# Nanobody variants against a Cro/C1-type helix-turn-helix domain

The target is a Cro/C1-type helix-turn-helix domain from Eubacteriales.

Target sequence: MRYRLKEARLKRQLTQQEVATYIGISQRNYCDIERNKSNPSWTVAQRLENFFGVPASELLAEGEEEPV

Starting nanobody, numbered sequentially: EVQLVESGGGLVQPGGSLTLSCAASGSISSGDVRAWYRQAPGKKRELVAGIISDGRANYMDSVKGRFTISRDNAKNSVYLQMNSLRAEDTAVYYCTAIKINRGLRSWTRYWGQGTLVTVSS

This is the structural model for those sequences.
């Protein structure tokens, strides 16, 4: 689970479908990325960074704990 | 100021079709994302369809194959073609435009006033 990505989405009160729609990928693809079941392409990582205003390396960091 | 004006709503029989239109006025251009939301009485507003600037579109599952979103950047307009309408599609439909503020943790979402679609015999 990419908890930092999930937290960024929930802070904006967005559904997975909304984020996927806004960055132009399928909801399934976004869901898999957030659950760390797949990695985004370079282009999709840049769209996430631009959308959330947070470096992609931070958003896509893997971990079992919520960030402090 | 930016204004979004929806049109094309009305009363239609089940199985019928409607085309919703949304024109943007003011300083807003095509926006990064254009979308349609709907809200039925007593329900939460939900995303119906969206389209990004390069034409890539997403749809909620219940409208896939029945609704088509399109955009005309020259007219600063977005359209929702609604076919095979059902009673559950009855709602106020809202047009949105979303501009992503790169480098900031923000984006601006503009809403129209809504247009009522009633699917009833």
């Amino acid at each position: 689970m990419r908890y930092r990505l999930k937290e960024a989405r929930l802070k904006r009160q967005l559904t997975q479908q909304e984020v996927a729609t806004y960055i132009g990928i399928s909801q399934r693809n976004y869901c898999d990325i957030e659950r760390n079941k797949s990695n985004p392409s370079w282009t999709v990582a840049q769209r996430l960074e631009n959308f959330f205003g947070v470096p992609a390396s931070e958003l896509l960091a893997e971990g079992e704990e919520e960030p402090v | 100021e930016v204004q979004l004006v929806e049109s094309g709503g009305g009363l239609v029989q089940p199985g019928g079709s409607l085309t919703l239109s949304c024109a943007a006025s003011g300083s807003i251009s095509s926006g990064d994302v254009r979308a349609w939301y709907r809200q039925a009485p007593g329900k939460k507003r939900e995303l119906v369809a969206g389209i990004i600037s390069d034409g890539r579109a997403n749809y909620m599952d219940s409208v896939k194959g029945r609704f088509t979103i399109s955009r005309d950047n020259a007219k600063n307009s977005v359209y929702l073609q609604m076919n095979s309408l059902r009673a559950e599609d009855t709602a106020v439909y809202y047009c949105t435009a979303i501009k992503i503020n790169r480098g900031l943790r923000s984006w601006t979402r503009y809403w129209g006033q809504g247009t009522l679609v009633t699917v009833s015999s």

All structures and binding outcomes here are computational predictions, not measurements.

## 1. G31A

G31A in CDR1 leaves predicted binding essentially unchanged. Neither glycine nor alanine keeps a contact with the target, so the added methyl appears to have nothing to engage. The starting design remains the current lead.

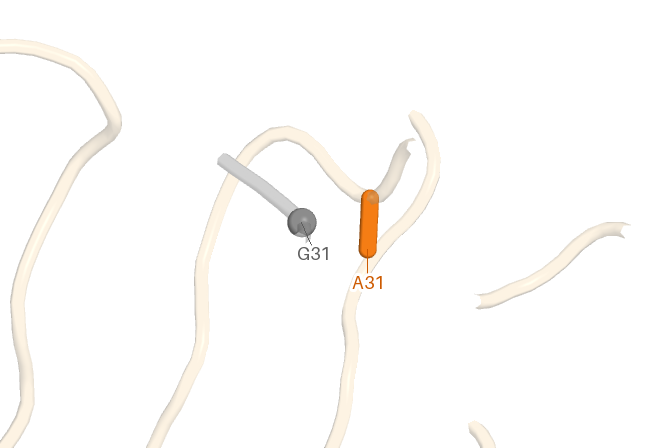
G31A, with no target residue near enough to draw; close-ups show old side chains in gray, new ones in orange and target residues in blue. Only one of the repeated predictions is pictured each time, with dashes for its possible hydrogen bonds; some don't hold up in repeat predictions, and the text doesn't count them.

## 2. R105E

R105E in CDR3 is predicted to impair binding severely. The arginine rests against target G53 and near the like-charged K11. Although reversing the charge might seem helpful, the mutant cannot be placed reliably, so that pairing alone is a poor guide.

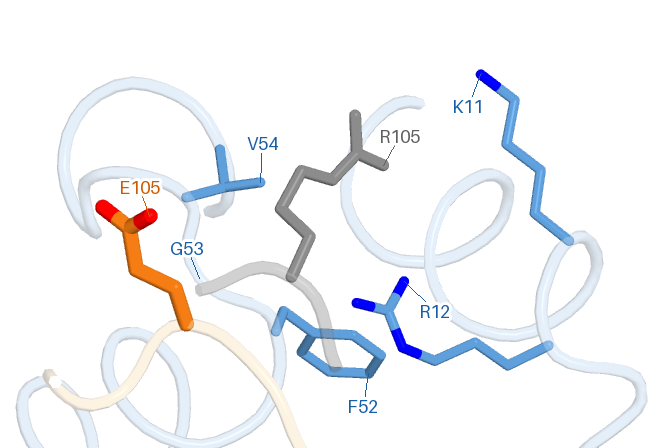
R105E overlaid on the earlier pose, with target K11, R12, F52, G53 and V54.

## 3. I98Y

With I98Y in CDR3, predicted binding is weaker. The isoleucine lies against target Y22, whereas the mutant's position is uncertain. A larger ring with a polar tip may fit poorly in this aromatic patch.

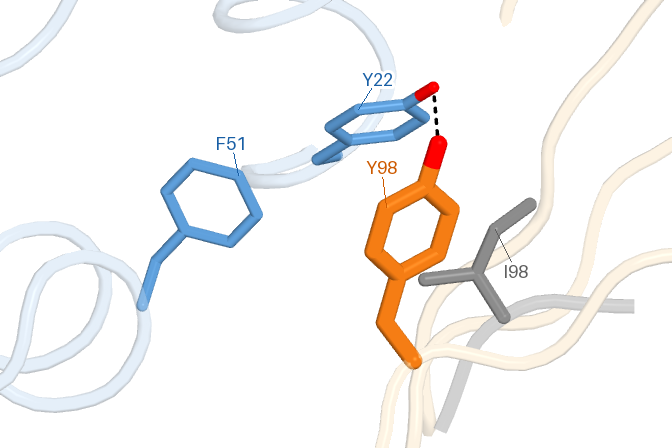
I98Y with target Y22 and F51.

## 4. R34M

R34M in CDR1 gives a predicted gain and becomes the current lead. Neither side chain consistently touches the target, but the pose shifts. Binder V33 meets target F51, and binder A35 and L47 meet Y22, while contacts with target Q17 and G24 are lost. The benefit is probably indirect, through better packing around the two aromatic rings.

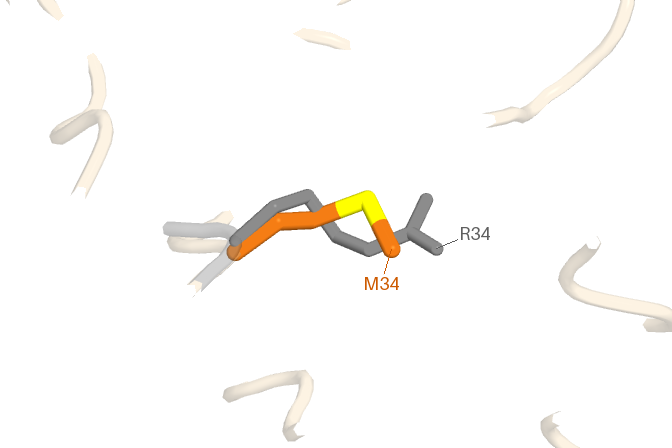
R34M with the old binder overlaid on the new pose and no target residue near enough to draw.

## 5. R109K

The CDR3 mutant R109K is predicted to bind worse than the current lead. Both side chains hydrogen-bond to target Y22, but the binder moves and gives up the aromatic contacts just gained by V33, A35 and L47. Keeping the charge and hydrogen bond is apparently not enough.

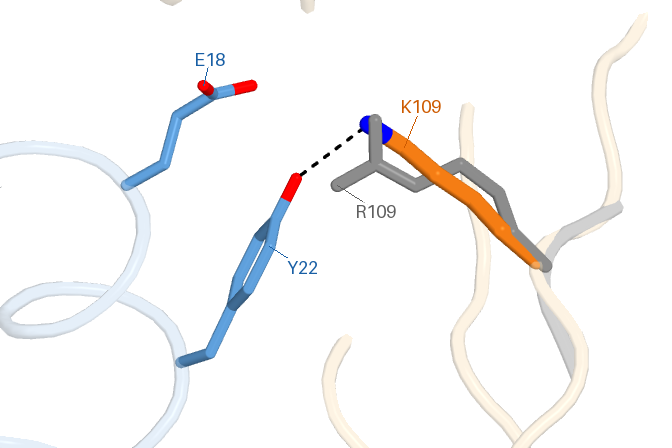
R109K with target E18 and Y22, the old binder overlaid on the new pose.

## 6. R56T

R56T in CDR2 causes a large predicted loss. The arginine lies against target R47 despite their like charges, while the threonine meets target G24 in a shifted pose. Binder V33, A35 and L47 again lose their aromatic contacts, which may outweigh any relief from repulsion.

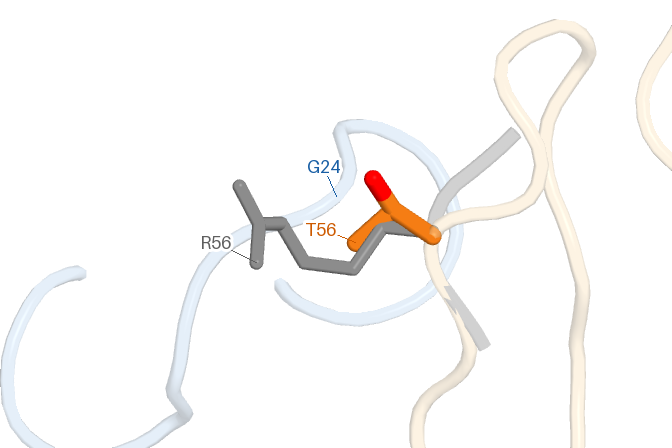
R56T with target G24, the old binder overlaid on the new pose.

## 7. S106A

Predicted binding is about the same with S106A in CDR3, and the edit is not kept. Both residues only graze target R12, suggesting that the hydroxyl contributes little.

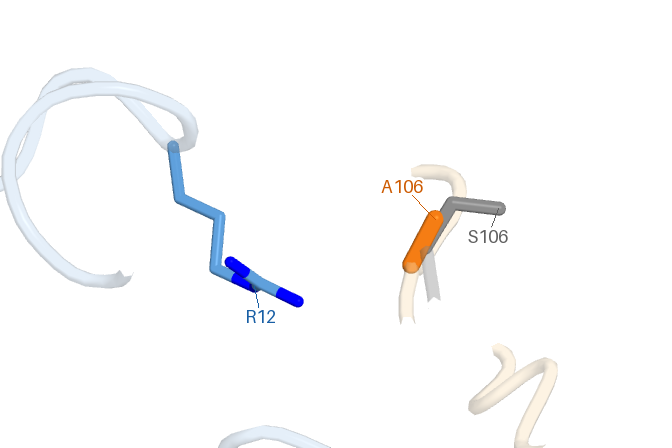
S106A with target R12.

## 8. N101D and G103R

Together, N101D and G103R in CDR3 are predicted to improve binding, and both enter the current lead. Neither position holds a target contact before or after. Elsewhere, binder S53 and R102 gain hydrogen bonds to target N50, and binder W107 gains one to the F51 backbone, while some contacts with target R12, R47 and E49 lapse. The loop may settle more favorably, but neither edit can be credited alone.

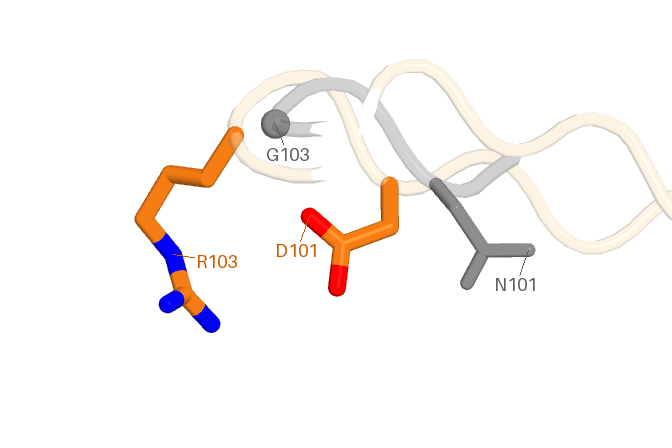
N101D and G103R, with no target residue near enough to draw.

## 9. S53M

S53M in CDR2 weakens predicted binding. Methionine still touches target N50 but lacks the serine's hydrogen bond. Target R47 also loses its contact with binder I52 and its salt bridge with D54, so the longer side chain may disturb its neighbors.

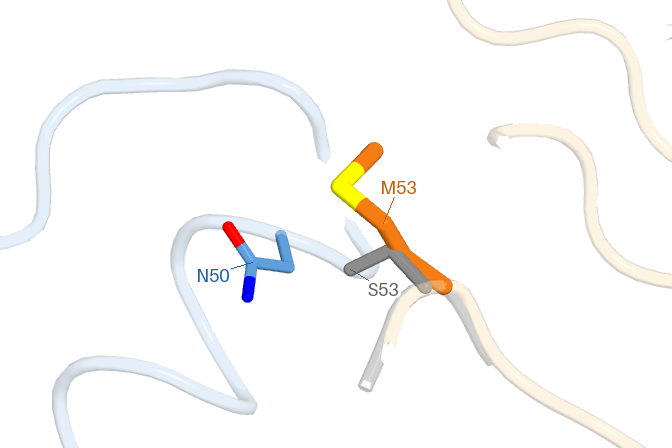
S53M with target N50.

## 10. V33K

The CDR1 mutant V33K is predicted to bind far worse. Valine sits against target Y22 and F51, and with lysine no dependable arrangement emerges. A long, charged side chain probably suits this largely nonpolar site poorly.

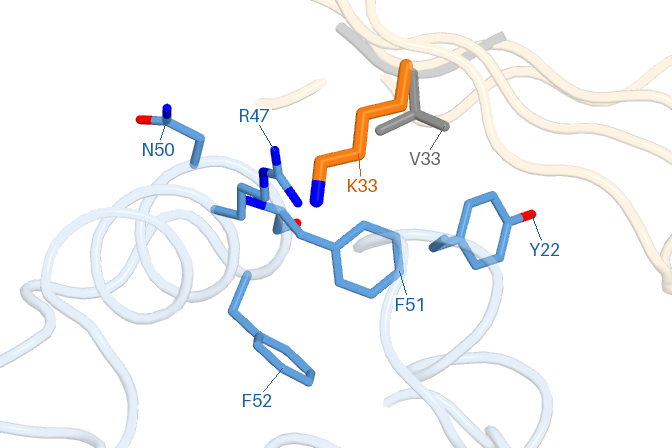
V33K overlaid on the earlier pose, with target Y22, R47, N50, F51 and F52.

## 11. R56T

R56T, now made alongside D101 and R103, strengthens predicted binding and joins the current lead. Threonine replaces a like-charge pairing with a hydrogen bond and close contact to target R47. Binder I98 also reaches target F51, although binder S53 loses its bond to N50. The contrast with mutant 6 suggests that the CDR3 pair helps hold a pose in which threonine can reach R47.

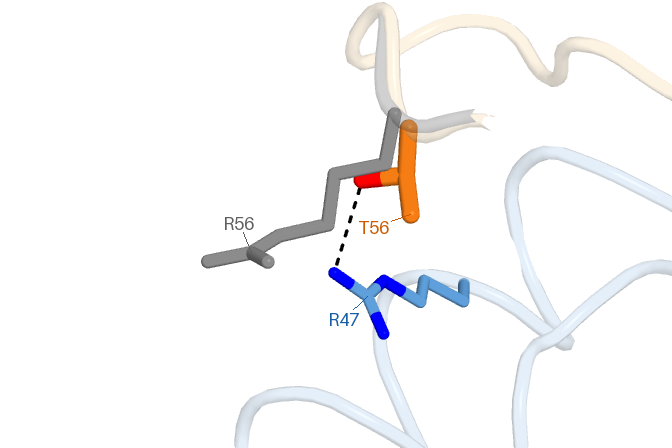
R56T with target R47.

## 12. S30N and R109M

Combining S30N in CDR1 with R109M in CDR3 brings a large predicted loss. In the current lead, S30 has no lasting contact and R109 only brushes target L14 and Y22. The mutant's placement is unreliable, and these sparse contacts do not explain the loss or show which edit causes it.

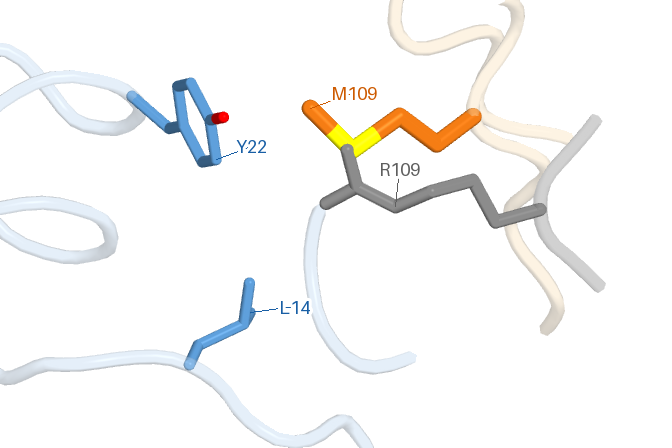
R109M with target L14 and Y22.

## 13. I52Q

Predicted binding is much weaker with I52Q in CDR2. Isoleucine fits against target Y22 and R47, whereas glutamine hydrogen-bonds to the Y22 backbone. Binder T56 also loses R47, and V33 loses target F51. The new polar bond seems a poor exchange for this packing.

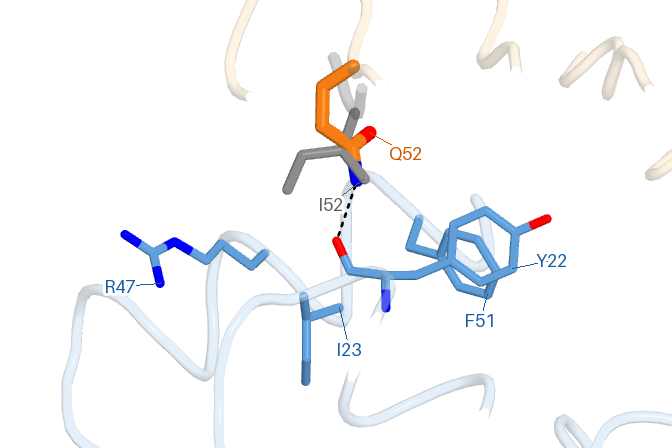
I52Q with target Y22, I23, R47 and F51.

## 14. N58R and R109E

N58R in CDR2 with R109E in CDR3 is predicted to impair binding greatly. N58 hydrogen-bonds to the backbone of target Y22 and touches G24, while R109 skims target L14 and Y22. The mutant has no well-defined binding position. Added bulk at 58 or reversed charge at 109 could be responsible, but the two cannot be separated.

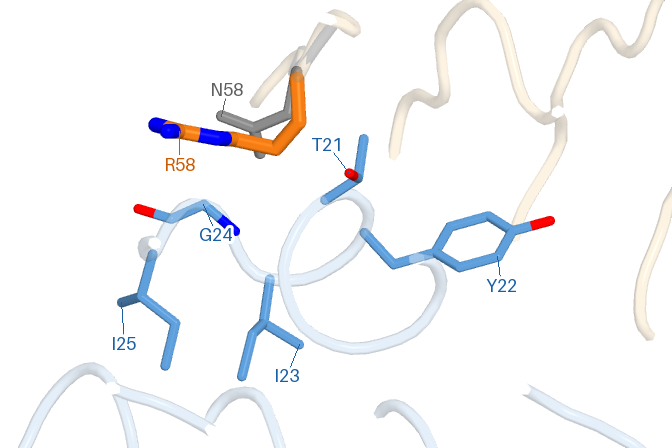
N58R overlaid on the earlier pose, with target T21, Y22, I23, G24 and I25.

## 15. G50I and D54Q

The CDR2 mutant carrying G50I and D54Q is predicted to bind much worse. G50 lies just within reach of target Y22, and D54 forms a salt bridge with target R47. Isoleucine may crowd the ring and glutamine removes the charge, but the mutant cannot be positioned with confidence and neither edit is tested alone.

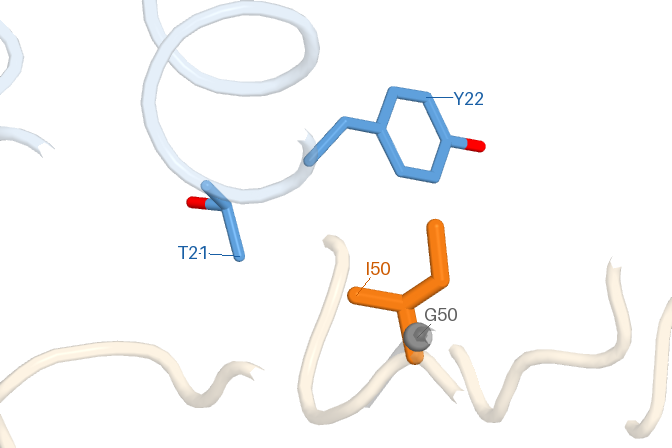
G50I with target T21 and Y22.

## 16. W107R

W107R in CDR3 produces a steep predicted loss. Tryptophan spans target R12, L14, F51 and F52 and hydrogen-bonds to the F51 backbone. Arginine touches only R12 and F51, brings a like charge beside R12, and shifts the pose. Losing the broad ring probably matters, and repulsion may add to the cost.

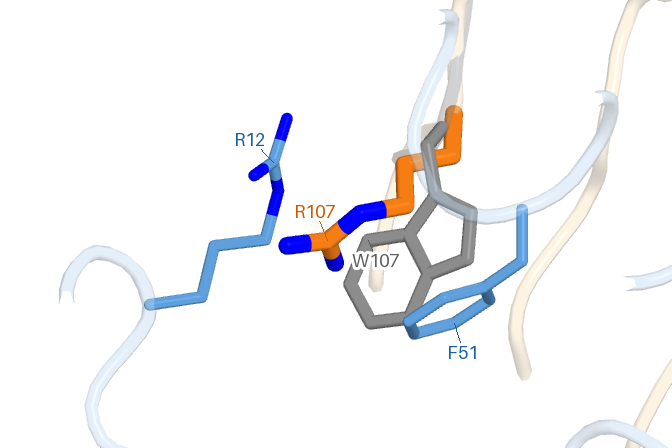
W107R with target R12 and F51, the old binder overlaid on the new pose.

## 17. W107T

With W107T, predicted binding is also far weaker than in the current lead. Threonine reaches only target R12, giving up L14, F51, F52 and the backbone hydrogen bond. Since it is uncharged, the missing indole ring is the likelier common cause of both losses at this position.

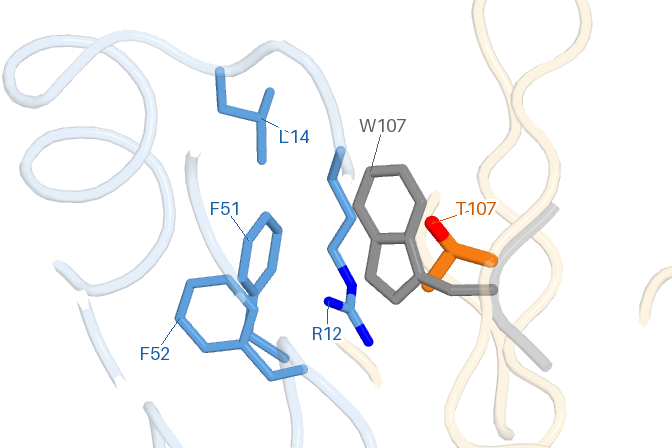
W107T with target R12, L14, F51 and F52.

## Final design

Mutant 11 ranks best overall. It carries R34M, R56T, N101D and G103R, and is predicted to bind far better than the start, with a confidently modelled interface.

Final sequence: EVQLVESGGGLVQPGGSLTLSCAASGSISSGDVMAWYRQAPGKKRELVAGIISDGTANYMDSVKGRFTISRDNAKNSVYLQMNSLRAEDTAVYYCTAIKIDRRLRSWTRYWGQGTLVTVSS

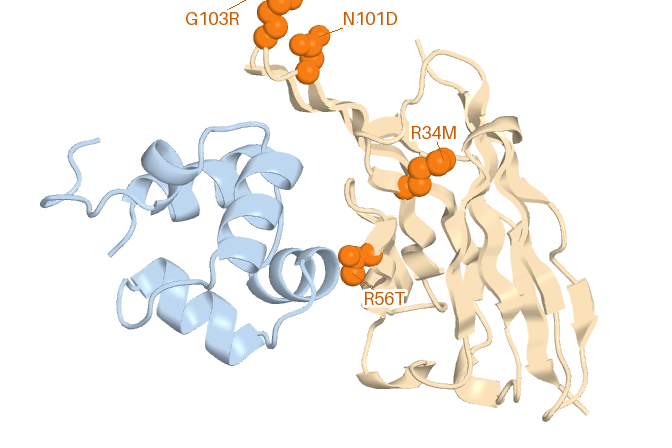
The final complex, with the target pale blue, the binder pale orange and side chains that differ from the start as orange spheres.

## What the target wants from a binder

The predictions favor nonpolar cover for target Y22 and F51, supplied by binder V33, A35, L47, I52, I98 and I100. They also favor tryptophan at 107, which combines broad packing with a backbone hydrogen bond.

Polar partners surround this core. Binder Y37 hydrogen-bonds to target E18 and Y22, and binder N58 to the Y22 backbone. Binder R102 and R105 form salt bridges with target E49 and E58, respectively. Target R47 pairs with the binder's acidic D54 and small, polar T56, although threonine is favored only with D101 and R103 present. That pair and M34 appear to help without steady contacts of their own.

The predictions argue against charge at 33, a polar side chain at 52, extra bulk at 53 or 98, an acid at 105, and replacing W107 or R109. Edits that pull V33, A35 and L47 away from the target's aromatic rings consistently accompany weaker predicted binding.